# Mutating a minibinder against RNA pseudouridylate synthase

Our target was RNA pseudouridylate synthase from Bacillota, possibly a single domain of it.

Target sequence: MKFSYVADRRTKVKTFLKSHDVSKALLAKVKFKGGNIWVNGVEQNAIYLLDIGDVVTIEIPDEEGFESLKPIKHDLNIVYEDDNFLIINKPDGVASIPSILHSNTMANFVKNYYLEQDYPNKQVHIVTRLDKDTSGLMLFAKHGYAHARLDKQLQKK

Starting binder sequence: NNKKAKKKMKKLLKKAKKELLGAPNQQQVLMGIGIFMQEAIKIMKGMSKKDKKKAKKEAVDIAIEAMKAHDFSDKEIKEQSDGLRKELKKQ

Computed backbone of the complex, before any changes:
């Protein structure tokens, strides 16, 4: 999955990407684990010096997720979805994540949905959990970059 | 049989430790522990009472190690581990 930003100052790629919530750990995945960095369509490294107006593109590598998270087919009340986020209205009586007590959870249903959509990123990122007996909106990130940005926003409040 | 179940359990414990220590945040650790425990319980059905008791302790120890590595508080770790022990005792 690719994300593009326009440099607003003269700085190194890594410094610029950090200001866009690309952590050192995420940058390492982009560099060494199947991602990439381009500046104006040309592959570049993290120490490349940007000029104002340069277009920086990063490719976030696909995630496999937990292999043992069983995909389970179930209707989902999807309220919103884009490339970064998935918002589902959870019914009461359904747990958010697997446990010893709960096997058919929102995480399992979302895993199946990702497989049915043939999404390349298969990691289920639960951003907000709800108690089993609570109904309401659950927020999922569709990749680790979106998850990290959302976690920062939630911590501000 | 017990021998096959023990081999599967040893393999699962090794895999779970690696995956949980490598999880990116606390939410993914909790989800990973839940998945791990579900798989462990399936394998325990084929184990002797003695080996099952040992496997339960090892599974809880791995969950504790993962939570410590992800900066869970002592209170959170105790609550989670006590809950796991209580539910595993029923198995």
């Amino acid at each position: 999955m690719k994300f593009s930003y326009v440099a607003d100052r003269r700085t190194k790629v890594k410094t610029f990407l950090k200001s866009h919530d690309v952590s050192k750990a995420l940058l390492a995945k982009v560099k060494f684990k199947g991602g990439n960095i381009w500046v104006n369509g040309v592959e570049q490294n993290a120490i490349y010096l940007l000029d104002i107006g340069d277009v920086v593109t990063i490719e976030i590598p696909d995630e496999e997720g937990f292999e043992s998270l069983k995909p389970i087919k179930h209707d989902l009340n999807i309220v919103y979805e884009d490339d970064n986020f998935l918002i589902i209205n959870k019914p009461d009586g359904v747990a958010s994540i697997p446990s010893i007590l709960h096997s058919n959870t929102m995480a399992n249903f979302v895993k199946n949905y990702y497989l049915e959509q043939d999404y390349p990123n298969k990691q289920v990122h639960i951003v907000t959990r709800l108690d089993k007996d609570t109904s309401g909106l659950m927020l999922f990130a569709k990749h680790g970059y979106a998850h990290a940005r959302l976690d920062k926003q939630l911590q501000k409040k | 049989n017990n021998k096959k179940a023990k081999k599967k359990m040893k393999k699962l414990l090794k895999k779970a430790k690696k995956e949980l220590l490598g999880a990116p945040n606390q939410q993914q650790v909790l989800m990973g522990i839940g998945i791990f425990m579900q798989e462990a319980i399936k394998i325990m059905k084929g184990m002797s009472k003695k080996d099952k008791k040992k496997a339960k302790k090892e599974a809880v120890d791995i969950a504790i190690e993962a939570m410590k590595a992800h900066d869970f508080s002592d209170k959170e770790i105790k609550e989670q581990s006590d809950g796991l022990r209580k539910e595993l005792k029923k198995q």

Nothing here was measured in a lab: every structure and every effect on binding is a computed prediction.

## Step 1: Q38T

In this binder, Q38T reduced predicted binding relative to the template, meaning the best design so far, which here was the starting one.

Let's look at what the glutamine was doing. From helix 2 of the binder, it lay against the target's S99 and hydrogen-bonded to the backbone of S99 and H102. Threonine kept only the bond to S99, and elsewhere the binder's Q27 switched its hydrogen bond from the target's R129 to H147. Threonine was probably too short to bridge this target loop, so we kept the glutamine.

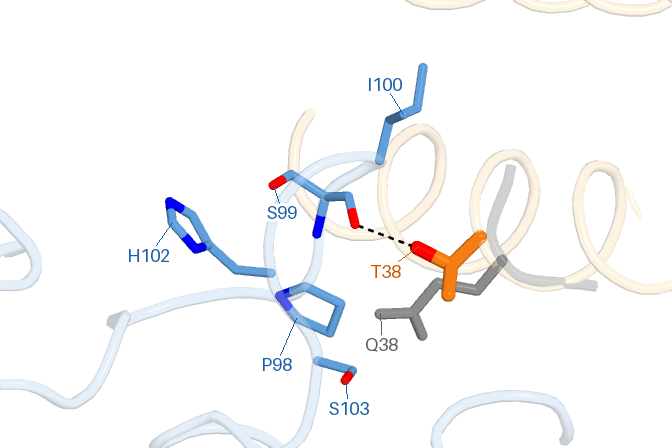
Q38T beside the target's S99, H102 and S103, with the old side chain in gray, the new one in orange and target residues in blue. Only one of the repeated predictions is pictured each time, with dashes for its possible hydrogen bonds; a bond that most other predictions lack is treated as absent in the text.

## Step 2: E19R + L88M

The binder with E19R + L88M was a comparable hit to the template in the prediction.

In helix 1, E19 had only grazed the target's F66. Arginine rested against that ring, formed salt bridges with the target's E64 and E67, and hydrogen-bonded to the backbone of G65. In helix 4, methionine took over leucine's contact with the target's I100. Why no gain? Exposed salt bridges often contribute little, or one mutation may have offset the other. Neither was carried forward.

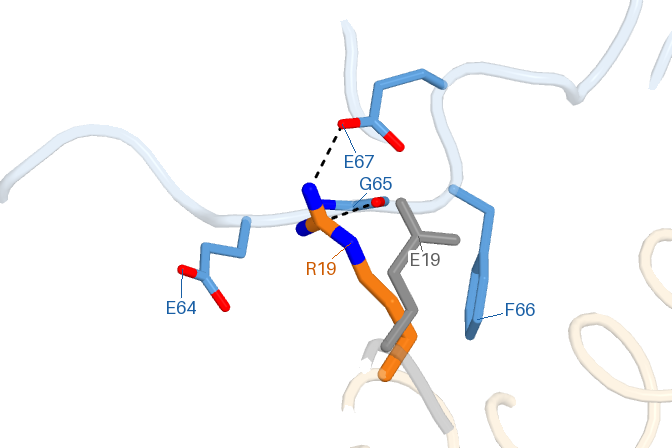
E19R with the target's E64, G65, F66 and E67.

## Step 3: L88Y

What L88Y did to predicted binding was weaken it sharply.

Leucine had sat against the target's I100, whereas tyrosine made no lasting contact with the target. The binder's D/E-rich end of the interface was not the only part affected: E87 lost the target's L101, and the distant Q27 lost its hydrogen bond to R129, while the binder's F36 gained a contact with the target's F66. A rigid, polar-tipped ring may have fitted poorly where leucine and methionine both reached I100. The template stayed as it was.

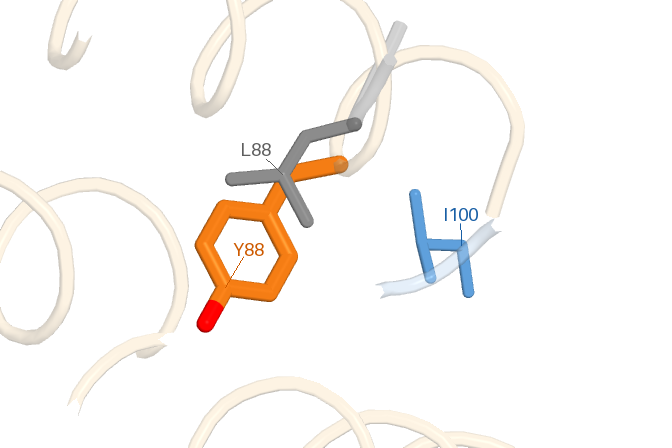
L88Y near the target's I100.

## Step 4: M37W

Given M37W, the binder was expected to bind the target worse.

This helix 2 position also faced the target's I100. Tryptophan kept that contact, and the binder's F36 again picked up the target's F66, so the contacts alone did not explain the decline. Perhaps flexible methionine simply settled around the isoleucine better than a broad indole could. We retained M37.

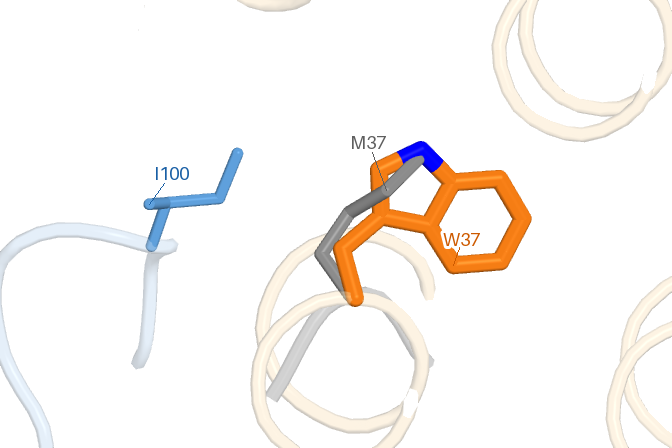
M37W beside the target's I100.

## Step 5: I35K

I35K, within helix 2, strongly disfavored predicted binding.

The isoleucine had nestled among the target's F66, S68, L69 and P98, a largely nonpolar patch. With lysine, the binder could no longer be placed reliably on the target, so we had no trustworthy new contacts to inspect. The likely problem was the cost of burying a charge among those side chains. I35 stayed.

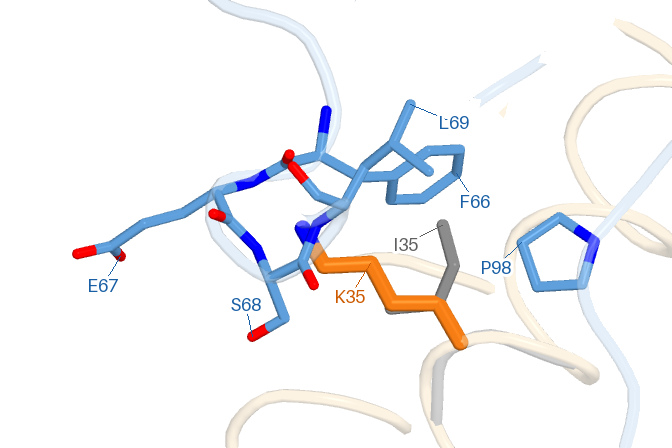
I35K, with the variant laid onto the earlier design's pose, near the target's F66, S68, L69 and P98.

## Step 6: G34F

In this binder, G34F greatly reduced predicted binding.

G34, next door in helix 2, had only brushed the target's P98 and S99. You might read that as an empty space waiting to be filled, but phenylalanine left the binding arrangement uncertain. Glycine may have been what allowed the helix to come so close to the target loop. The mutation was dropped.

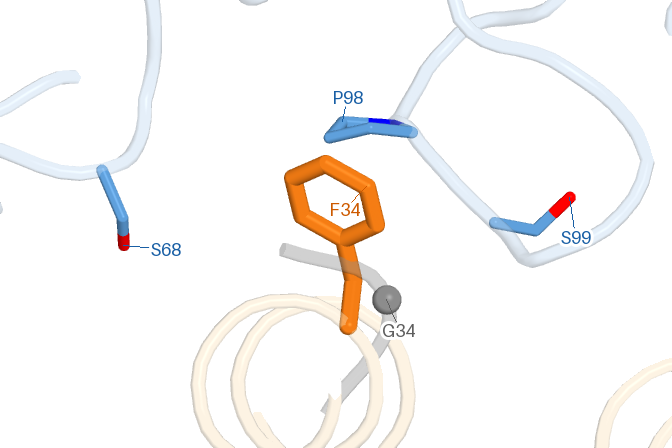
G34F with the target's S68, P98 and S99.

## Step 7: G34Y

The binder with G34Y came out as a far weaker predicted hit than the template.

Here again, glycine's light touch on the target's P98 and S99 gave way to a complex that could not be modelled with confidence. A hydroxyl on the ring offered no rescue, which suggested that bulk was the trouble with both aromatics. We continued with glycine.

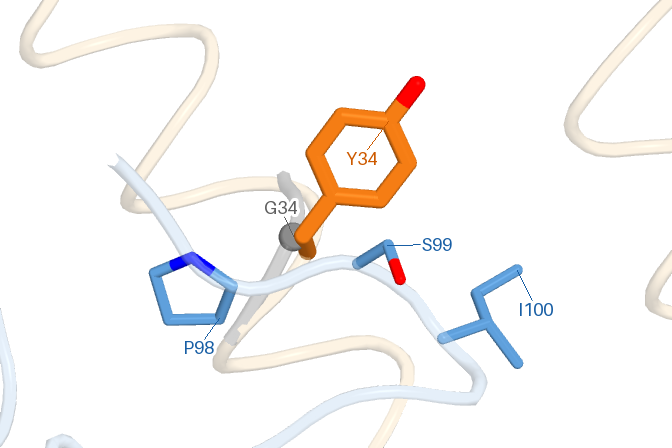
G34Y with the target's P98, S99 and I100.

## Step 8: Q27N + E87D

What Q27N + E87D did to modelled binding was strengthen it.

Each mutation shortened a side chain by a methylene. Near the start of helix 2, Q27 had leaned on the target's R129 and hydrogen-bonded to it. Asparagine preserved both interactions and added hydrogen bonds to the backbone of the target's I126 and V127. The binder's M31 also gained contact with I126. In helix 4, aspartate touched the target's I100 and L101, just as glutamate had.

The new backbone bonds were a plausible explanation, but the mutations arrived together, so we could not divide the credit. Both went into the new template.

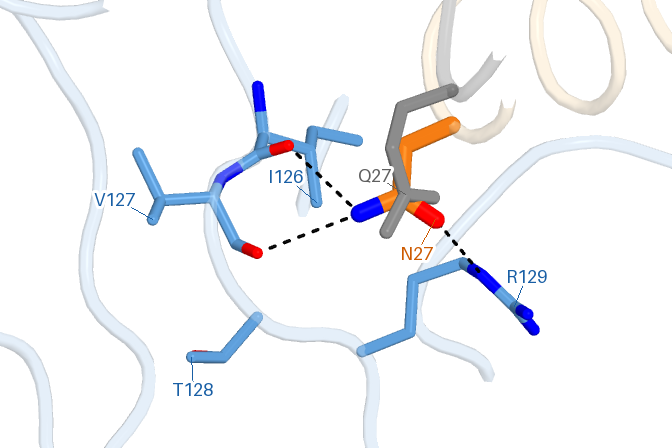
Q27N with the target's I126, V127, T128 and R129.

## Step 9: M31L

With M31L, the binder would likely bind the target about as well as the template did.

From helix 2, methionine had reached into a hydrophobic cluster formed by the target's F66, I97 and I126. Leucine kept those partners and added P98, although the binder's I35 lost its own contact with that proline. The binder's N27 and L30 also gained contacts with the target's I126 and R129, respectively. Apparently either aliphatic shape could serve here. With no clear gain, we kept methionine.

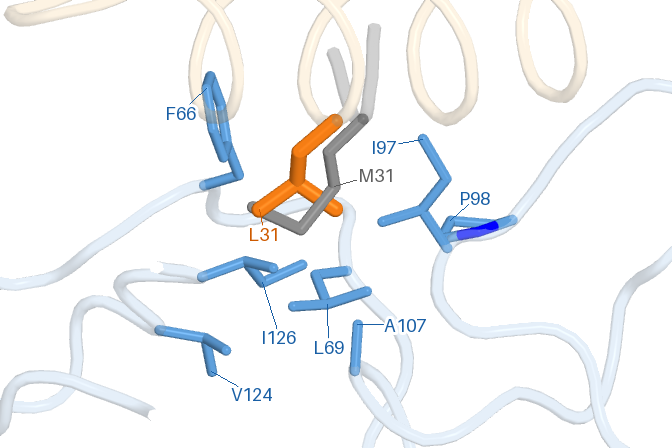
M31L among the target's F66, I97, P98 and I126.

## Step 10: L88E

L88E, in helix 4, disfavored binding in the prediction.

Leucine's contact with the target's I100 disappeared, and glutamate found no consistent partner instead. A carboxylate prefers water to an isoleucine side chain. Taken with methionine and tyrosine, this suggested that the position suited a nonpolar, nonaromatic residue. L88 remained.

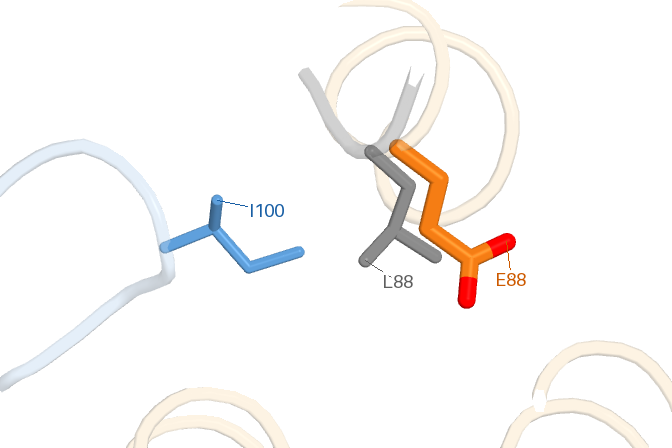
L88E near the target's I100.

## Step 11: N27L + Q28K

In this binder, N27L + Q28K lowered predicted binding.

Leucine lay along the target's I126, V127, T128 and R129, but its side chain could not make asparagine's hydrogen bonds. Beside it in helix 2, Q28 had bonded to the backbone of the target's V124 and I126 and rested against H147. Lysine kept the V124 bond and gained a salt bridge with the target's E67, but gave up the rest. The binder's M31 lost I126 as well.

Exposed backbone seemed better served by amides, though we could not say which mutation cost more. Neither was kept.

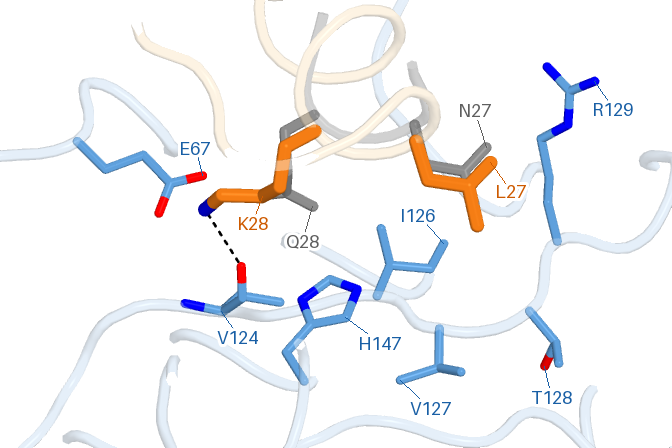
N27L + Q28K with the target's E67, V124, I126, V127, R129 and H147.

## Step 12: N25S

The binder with N25S was a stronger predicted hit than the template.

In the loop leading into helix 2, N25 had hydrogen-bonded to the target's H147. Serine only skimmed H147 and D151, while the binder's N27 gained a close contact with the target's I126. So notice that we lost a hydrogen bond and still improved. The contacts gave no clear reason, although a smaller residue may have let the start of the helix settle closer. N25S joined the template.

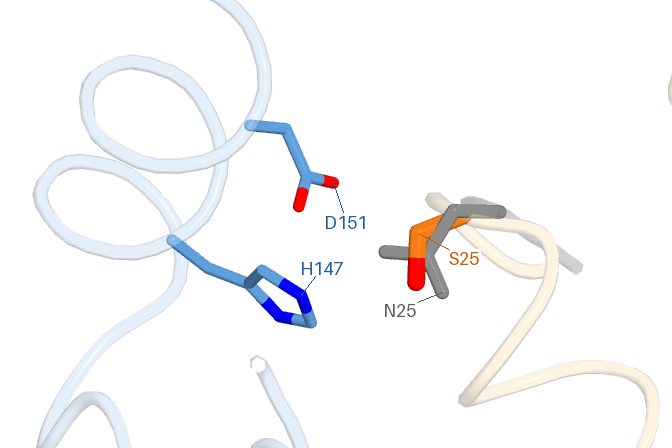
N25S near the target's H147 and D151.

## Step 13: Q28N

What Q28N did to predicted binding was strengthen it further.

Asparagine kept glutamine's hydrogen bonds to the backbone of the target's V124 and I126 and added one to Q123, while giving up contact with H125 and H147. The binder's P24 and S25 now lay against those histidines, respectively, and its K15 gained a hydrogen bond to the target's S68. The shorter amide probably satisfied the same backbone while drawing its neighbors in. This variant became the template.

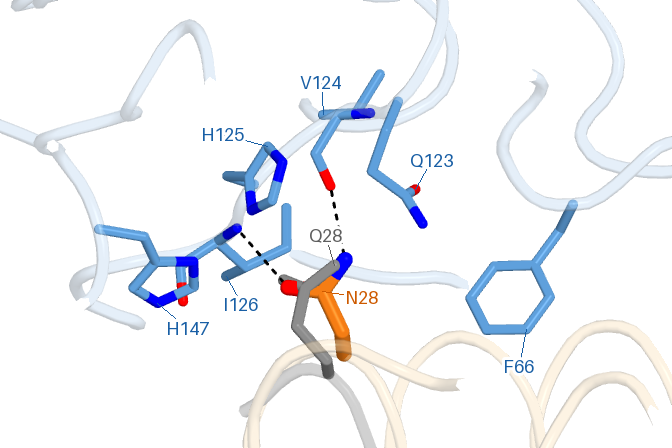
Q28N with the target's Q123, V124, H125, I126 and H147.

## Step 14: K15R

If given K15R, the binder was expected to bind essentially no differently.

From helix 1, lysine had lain against the target's E67, formed a salt bridge with it and hydrogen-bonded to S68. Arginine maintained the E67 interactions but not the S68 bond. The binder's E39 also lost contact with S68, while its E19 gained a bond to the backbone of the target's E67. Either positive side chain seemed adequate, and lysine stayed.

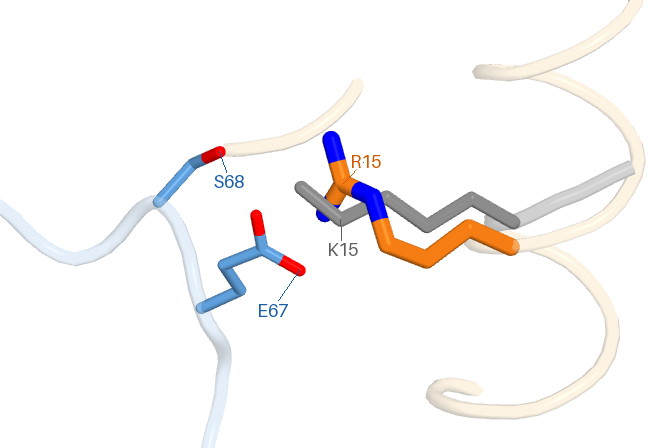
K15R with the target's E67 and S68.

## Step 15: E19G + I41M

E19G + I41M together disfavored predicted binding.

In this template, E19 rested on the target's F66, close to the like charge of E67. Glycine removed that possible repulsion, but also the contact. In helix 2, methionine touched the target's I100 as I41 had. Elsewhere, the binder's K15 lost its salt bridge to the target's E67 and its bond to S68, and the binder's N28 lost its bond to Q123. Glycine may have loosened helix 1, but a cost from methionine could not be excluded. Both were discarded.

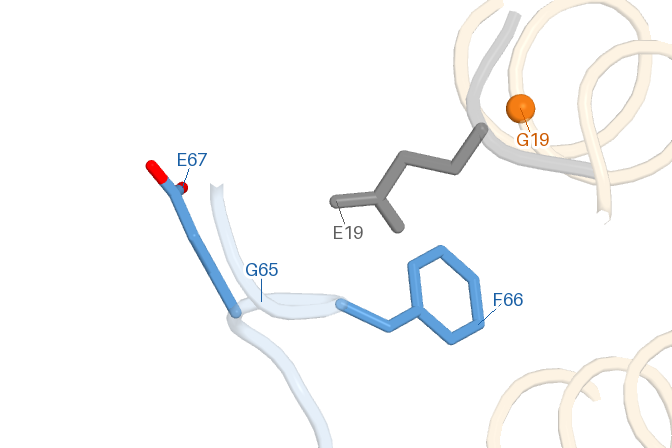
E19G with the target's G65, F66 and E67.

## Step 16: G34A

In this binder, G34A reduced modelled binding.

Alanine made fuller contact with the target's P98 and S99 than glycine had, and the binder's A23 gained the target's F66. However, the binder's D87 and L88 lost the target's L101 and I100, respectively. Even a methyl group may have wedged the surfaces apart, a milder version of what we inferred for the aromatics. Glycine stayed.

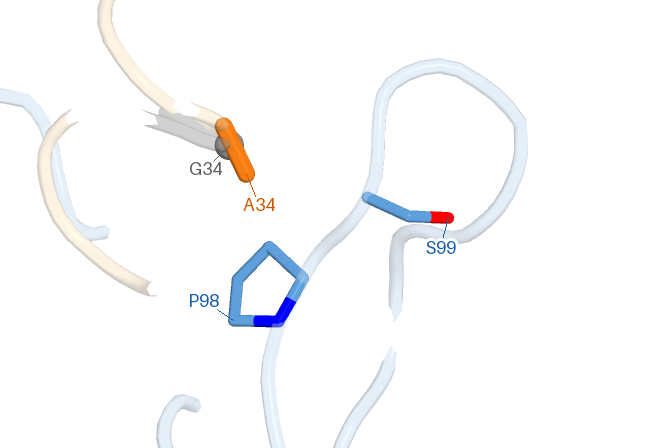
G34A beside the target's P98 and S99.

## The resulting design

The best design was the template from step 13, carrying N25S + Q27N + Q28N + E87D. Its predicted binding was far better than that of the starting design, and its interface was modelled with confidence.

Final binder sequence: NNKKAKKKMKKLLKKAKKELLGAPSQNNVLMGIGIFMQEAIKIMKGMSKKDKKKAKKEAVDIAIEAMKAHDFSDKEIKEQSDGLRKDLKKQ

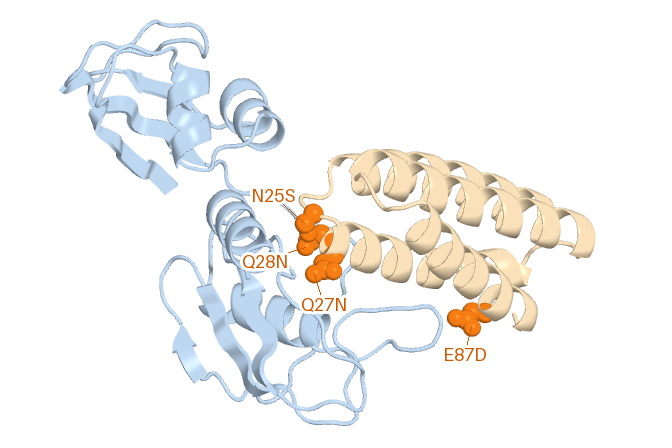
The whole final complex, with the target in pale blue, the binder in pale orange and side chains that differ from the start as orange spheres.

## What the predictions favored

So what did this target want? First, the predictions favored short polar side chains around the start of helix 2. The binder's N27 and N28 bonded to the target's backbone at V124, I126 and V127, as well as to Q123 and R129. Serine was preferred at binder position 25, where it ended up hydrogen-bonded to the target's H147. Farther along, the binder's Q38 appeared to need its length to span the target's S99 to S103.

Second, they favored aliphatic side chains on the nonpolar patches: methionine or leucine at binder position 31 and isoleucine at 35, facing the target's F66, L69, I97 and P98. The binder's M37, I41 and L88 surrounded the target's I100, with D87 alongside. At the edge, lysine or arginine at binder position 15 paired with the target's E67.

Finally, they argued against charge at binder positions 35 and 88, against the large rings tried at 37 and 88, and against trading the amides at 27 and 28 together for leucine and lysine. At binder position 34, facing the target's P98 and S99, every side chain tried lowered predicted binding, and glycine was the favored choice.